# Side-chain swaps in a minibinder for a MarR family regulator

A methionine, set in a helix near the end of the target chain and just ahead of an aspartate-bearing loop, marks the site examined here. The target is a MarR family winged helix-turn-helix transcriptional regulator from Bacteroidales, possibly one domain of it, and the binder is a helical protein of 79 residues. All structures and binding effects described here are computed rather than measured.

Target sequence: MDNEMISKMGFMMEQALGSMTSLLAAGFKAQGIDLPHSQYAVLRLLYTCNEPLTQIKIAEILKKDASAIKRTVDILERKGLVERKALNGRTNCVICTDKAFALKDAVTATANETLQMIFCDFTNEELKDFANILNRISESKNG

Starting binder: PPLSPSERAEREEERRRNLLALKFLRRAYKRLRRRRRRGENVGQTTRLMRLVRALMKELHKAMGYSDEEAEREAERMTR

Predicted structure:
Amino acid sequence: MDNEMISKMGFMMEQALGSMTSLLAAGFKAQGIDLPHSQYAVLRLLYTCNEPLTQIKIAEILKKDASAIKRTVDILERKGLVERKALNGRTNCVICTDKAFALKDAVTATANETLQMIFCDFTNEELKDFANILNRISESKNG
Amino acid sequence: PPLSPSERAEREEERRRNLLALKFLRRAYKRLRRRRRRGENVGQTTRLMRLVRALMKELHKAMGYSDEEAEREAERMTR
Repeated sequence: MDNEMISKMGFMMEQALGSMTSLLAAGFKAQGIDLPHSQYAVLRLLYTCNEPLTQIKIAEILKKDASAIKRTVDILERKGLVERKALNGRTNCVICTDKAFALKDAVTATANETLQMIFCDFTNEELKDFANILNRISESKNG
Repeated sequence: PPLSPSERAEREEERRRNLLALKFLRRAYKRLRRRRRRGENVGQTTRLMRLVRALMKELHKAMGYSDEEAEREAERMTR
């Protein structure tokens, strides 16, 4: 295995993710939605998860440190998009408010349109192979 | 107050990501224009070209351009 090629692939993935992050944030701004990427990542998780999540679990899923997630949740709470509710006597979960659910369709459509633009020039076969590679990489990170 | 070293590094990284995104958008616009000239999915392609211009504008605004300056830059990039 060529170590130079492997190093370039890591850098290339980092650059691709950075570009996608910027494009998604710009897409939200173009629609008048104030949603920087870190806030979108949390909100997307809450939109798609069927169970209450603690800040620790959110940090675990998103592969972010707990202080970063706390700051993001604080901002989302100030925007009225999430609230903290007691799950038990020692632990709070983060849930979407009615305001966040009112934004769900617009946020989802904006993200999908932006991603459609990013991937529009690839064949279905290329996208399937890419998705398989990404899934295999994500599963190996469980070590 | 002046930015801390970590805040300065974060600002520089954001700018780098935005410049990479603008480079991607310039290439994407050219590809979409060729697709449209070939008659491929003309309606969708036209809609995506409008999206690309809007994203170019917002990225320039994120880098400090005024609304009018960002609009001019997006137009320049899509000539």

The binder meets the target with two helices, covering the target stretches from Gln15 to Ala30 and from Glu113 to Asp121, the latter including that methionine, Met117. Each trial makes one swap in the binder and is compared with the current lead, initially the starting design.

## Ser6Glu

Binder Ser6, in helix 1, has no stable contact with the target. Swapping it for glutamate leaves the prediction essentially unchanged. Glu6 finds no partner either, probably being too distant for its charge to matter, and serine stays.

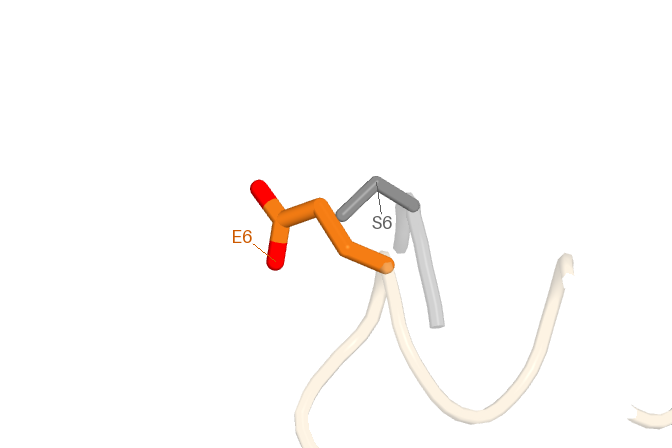
Ser6Glu, with no target residue near enough to draw; close-ups show the old side chain in gray, the new one in orange and target residues in blue. Only one of the repeated predictions is pictured each time, with dashes for its possible hydrogen bonds; the description keeps to bonds found in a majority of the models.

## Leu51His

In helix 2, binder Leu51 rests against target Glu113. The predicted effect of histidine here is negative. His51 keeps that contact and both touches and hydrogen-bonds to target Thr114, while binder Leu20 leaves target Gln15. The new bond may not repay the cost of partly burying a polar ring.

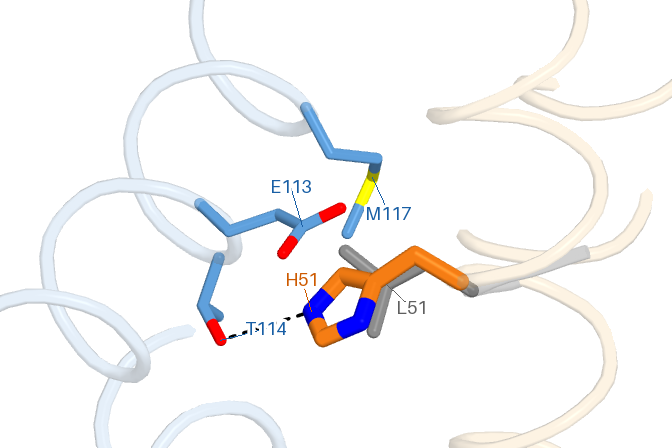
Leu51His beside target Glu113, Thr114 and Met117.

## Arg47His

Binder Arg47, also in helix 2, forms a salt bridge with target Glu113. Histidine is strongly disfavored by the calculation, which yields no reliable placement of the binder. Shorter and mostly uncharged, it probably cannot replace the ion pair.

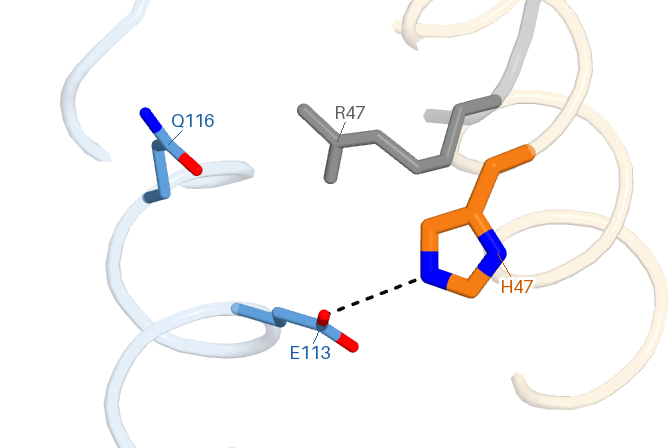
Arg47His with target Glu113 and Gln116.

## Leu48Phe

The neighboring binder residue, Leu48, lies against target Met117 and Cys120. With phenylalanine, the predicted effect is positive, and this variant becomes the current lead. Phe48 retains both partners and reaches target Gln116, although binder Leu25 loses touch with Met117. The broad ring plausibly covers this sulfur-rich patch more fully.

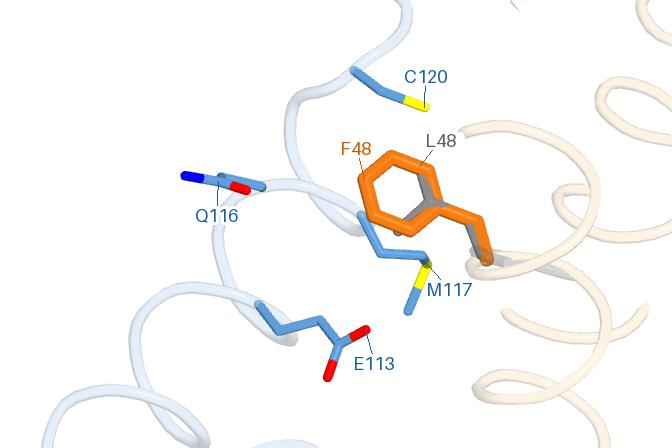
Leu48Phe with target Glu113, Gln116, Met117 and Cys120.

## Glu58Phe

Farther along helix 2, binder Glu58 contacts target Ala26, Lys29 and Ala30. The swap to phenylalanine is disfavored by the calculation. The ring touches the same residues, and binder Ala21 gains target Ser19, so contacts alone do not explain the result. A negative charge near Lys29 may be useful even without a salt bridge.

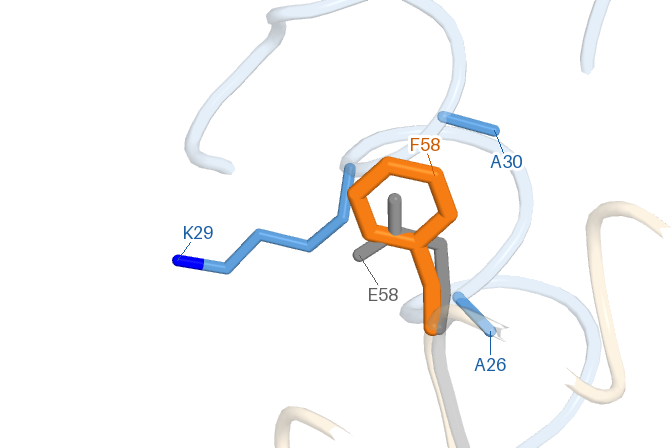
Glu58Phe facing target Ala26, Lys29 and Ala30.

## Phe48Gln

Glutamine replaces binder Phe48, which covers target Gln116, Met117 and Cys120. The predicted effect is strongly negative. Gln48 holds no lasting contact, and binder Arg35 loses its salt bridge to target Asp121, though binder Ala21 picks up target Ser19. A flexible polar amide seems poorly suited to this largely nonpolar patch.

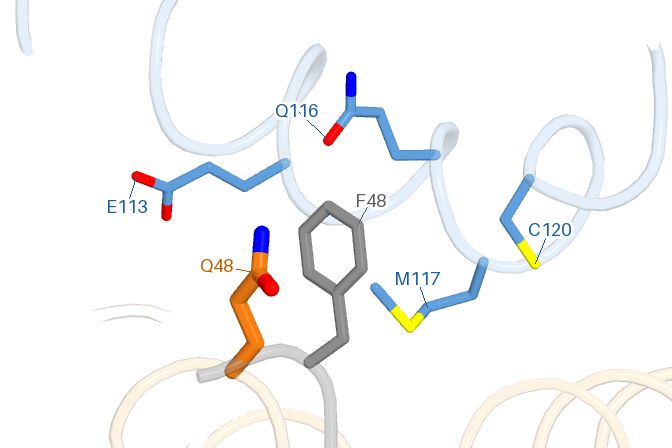
Phe48Gln near target Glu113, Gln116, Met117 and Cys120.

## Leu25Phe

Binder Leu25, in helix 1, touches target Leu23 in the current lead. The calculation heavily disfavors phenylalanine here. No dependable complex emerges, so crowding by the larger, rigid ring is only a possible explanation.

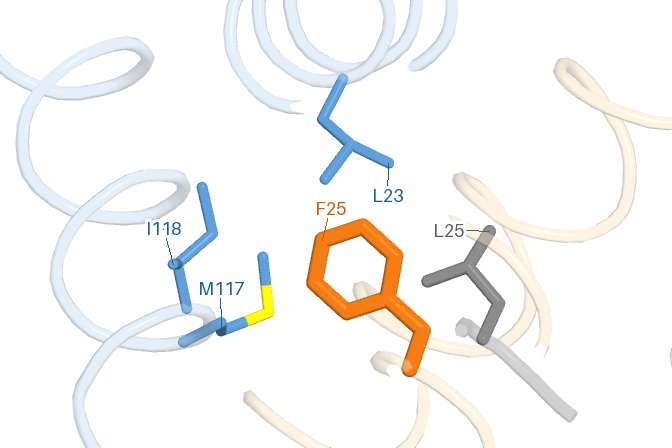
Leu25Phe with target Leu23, Met117 and Ile118.

## Arg31Glu

Binder Arg31, in helix 1, lies along target Asp121 and forms a salt bridge with it. Reversing its charge with glutamate has a negative predicted effect. Glu31 touches target Cys120 and Asp121, and binder Arg27 takes over the pairing with Asp121 as Arg35 loses it. Binder Phe24 leaves target Leu23 and Met117, joining binder Leu20 against target Ser19. Repulsion between the carboxylates probably drives this rearrangement.

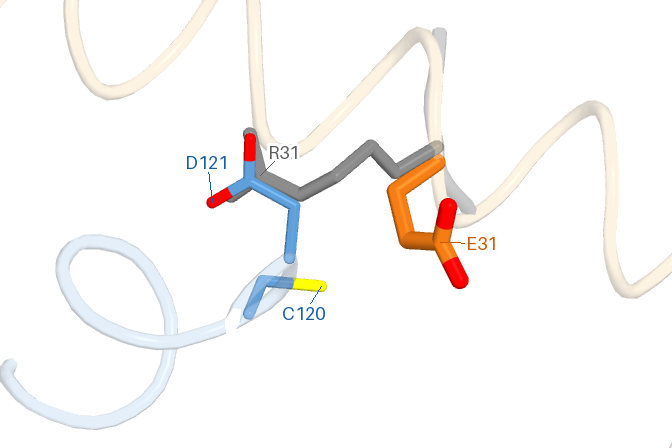
Arg31Glu with target Cys120 and Asp121, the old binder superimposed on the new pose.

## Phe24Tyr

Binder Phe24, in helix 1, sits among target Leu23, Met117 and Ile118. Adding a hydroxyl to make tyrosine is sharply disfavored by the calculation. Tyr24 hydrogen-bonds to the Ile118 backbone and still touches Leu23 and Ile118, but loses Met117, while binder Ala21 gains target Ser19. The hydroxyl may force the ring into a poorer fit among these nonpolar side chains.

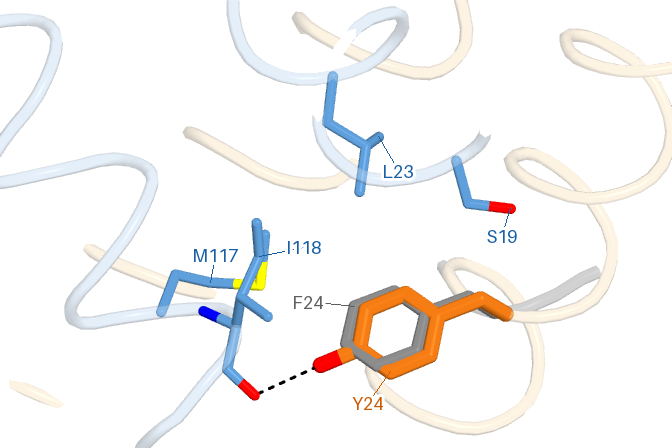
Phe24Tyr among target Ser19, Leu23, Met117 and Ile118.

## Leu59His

In helix 2, binder Leu59 leans on target Ser22 and Ala26. Histidine brings a large negative predicted effect. The binder can no longer be placed with confidence, perhaps because a flat polar ring fits these small residues less well than leucine.

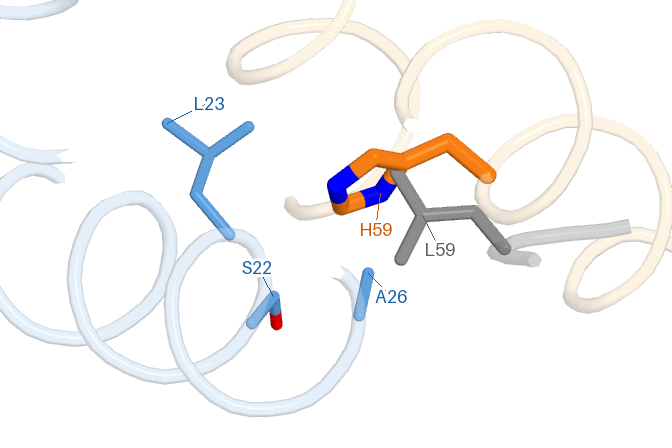
Leu59His with target Ser22, Leu23 and Ala26.

## Phe48Ile

This trial puts isoleucine in place of binder Phe48, against target Gln116, Met117 and Cys120. The swap is strongly disfavored by the calculation. Ile48 reaches only Met117, which binder Leu25 also touches again. Taken with the leucine and glutamine variants, this suggests that the patch calls for breadth and reach as well as hydrophobicity.

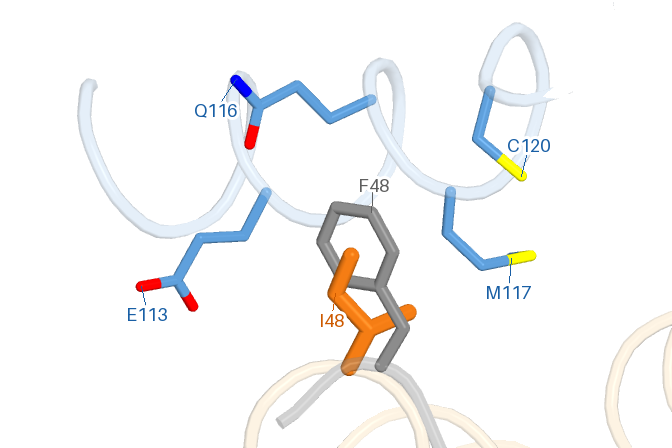
Phe48Ile beside target Glu113, Gln116, Met117 and Cys120.

## Leu55Ile

Binder Leu55, in helix 2, contacts target Ala26. For its isomer isoleucine, the predicted effect is negative and large. Ile55 adds target Gly27 and Met117, binder Leu20 and Ala21 gain target Ser19, and binder Leu25 regains Met117. However, binder Phe24 loses target Leu23 and Met117, and binder Arg35 loses its salt bridge. Branching close to the backbone may shift the whole binder into a less favorable fit.

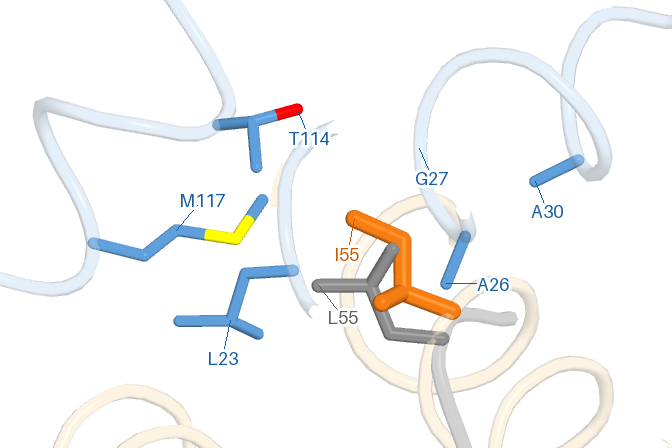
Leu55Ile with target Leu23, Ala26, Gly27, Ala30, Thr114 and Met117.

## Ala21Met

The methyl group of binder Ala21, in helix 1, meets target Leu23. Methionine in its place is heavily disfavored by the calculation. No trustworthy pose results, and the likeliest reading is that the helices approach too closely for a long side chain.

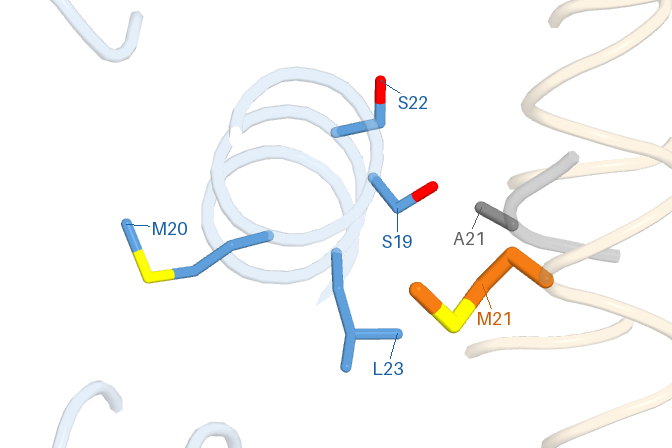
Ala21Met opposite target Ser19, Met20, Ser22 and Leu23.

## Arg35Gly

Binder Arg35, in helix 1, is salt-bridged to target Asp121. A swap to glycine has a strongly negative predicted effect. Gly35 makes no persistent contact; binder Phe24 loses target Leu23 and binder Phe48 loses target Cys120, while binder Leu55 gains target Thr114. Both the missing ion pair and glycine's tendency to loosen helices may contribute.

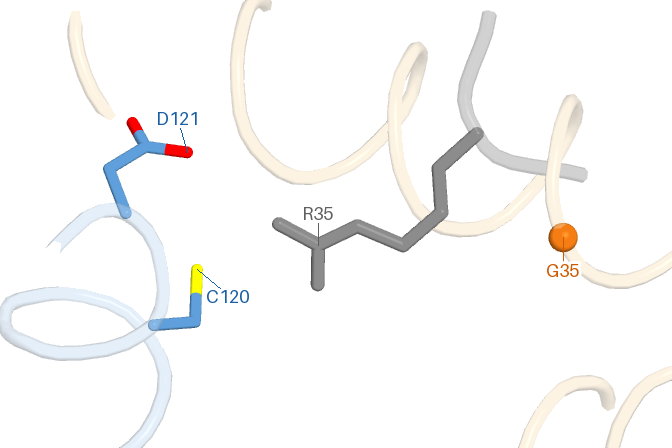
Arg35Gly with target Cys120 and Asp121.

## Ala28Glu

Binder Ala28, in helix 1, only grazes target Met117. With glutamate, the predicted effect is neutral, and alanine is retained. Glu28 brings a like charge close to target Asp121, and the contacts do not explain why this is tolerated.

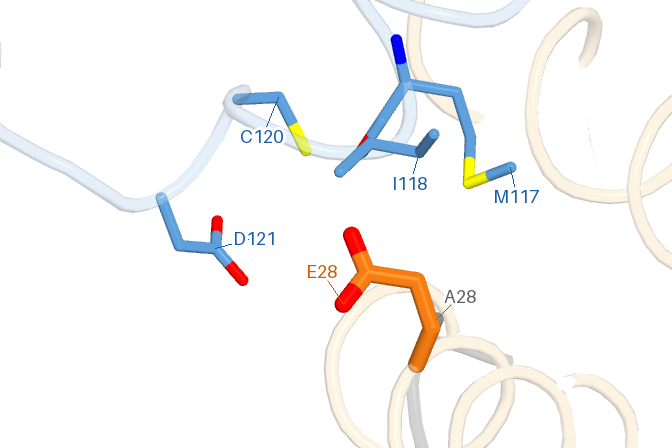
Ala28Glu near target Met117, Ile118, Cys120 and Asp121.

## Arg17Ala

Binder Arg17, in helix 1, lies over target Gly18. Shortening it to alanine is neither favored nor disfavored by the calculation, so the current lead stands. Ala17 still touches Gly18, suggesting that the arginine's charged end contributes little.

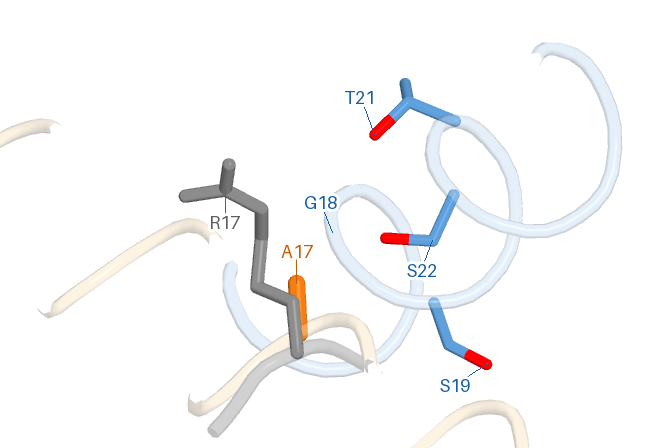
Arg17Ala with target Gly18, Ser19, Thr21 and Ser22.

## Ala28Lys

Lysine replaces binder Ala28, with its marginal contact to target Met117. This swap is favored by the calculation and is carried forward. Lys28 lies against target Met117 and Ile118, hydrogen-bonds to their backbone and forms a salt bridge with target Asp121, although binder Phe24 loses Met117. Since glutamate carries little predicted cost here, the benefit probably reflects lysine's reach and hydrogen bonding together with its charge.

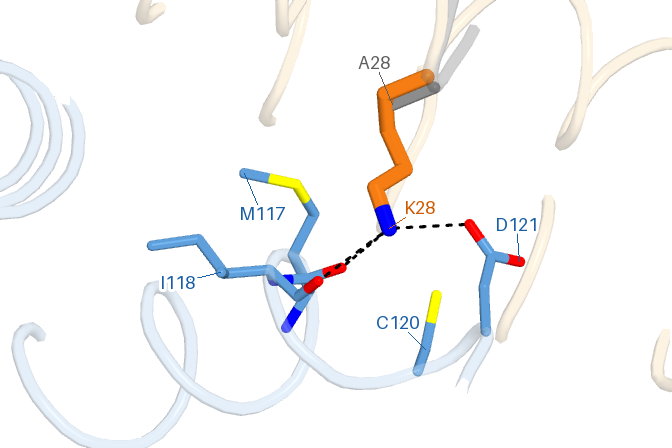
Ala28Lys with target Met117, Ile118, Cys120 and Asp121.

## The resulting design

The best design overall carries Leu48Phe and Ala28Lys. The calculation strongly favors it over the starting binder and models its interface with confidence.

Final binder: PPLSPSERAEREEERRRNLLALKFLRRKYKRLRRRRRRGENVGQTTRFMRLVRALMKELHKAMGYSDEEAEREAERMTR

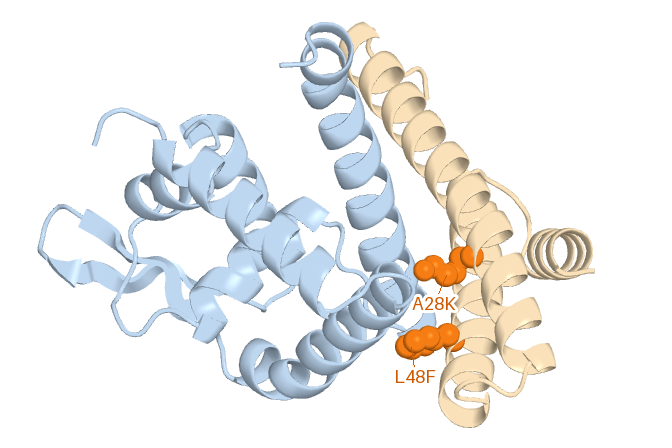
The whole final complex, with the target in pale blue, the binder in pale orange and the side chains that differ from the start as orange spheres.

## What the target asks of a binder

The predictions favor nonpolar packing around target Leu23, Ala26, Met117 and Cys120, with each binder side chain closely matched in shape. They prefer phenylalanine at binder positions 24 and 48, a small residue at 21, and leucine at 25, 51, 55 and 59.

Around target Asp121 they favor long, positively charged side chains: binder Lys28, Arg31 and Arg35. Binder Glu58 is worth keeping near target Lys29. So is binder Arg47, although its salt bridge to target Glu113 is absent from the final model. Binder positions 6 and 17 tolerate the swaps tried.

The calculations argue against polar groups in the nonpolar contacts, even when they add a hydrogen bond. They also disfavor extra bulk at binder positions 21 and 25, isoleucine at 48 and 55, an acid at 31 and glycine at 35.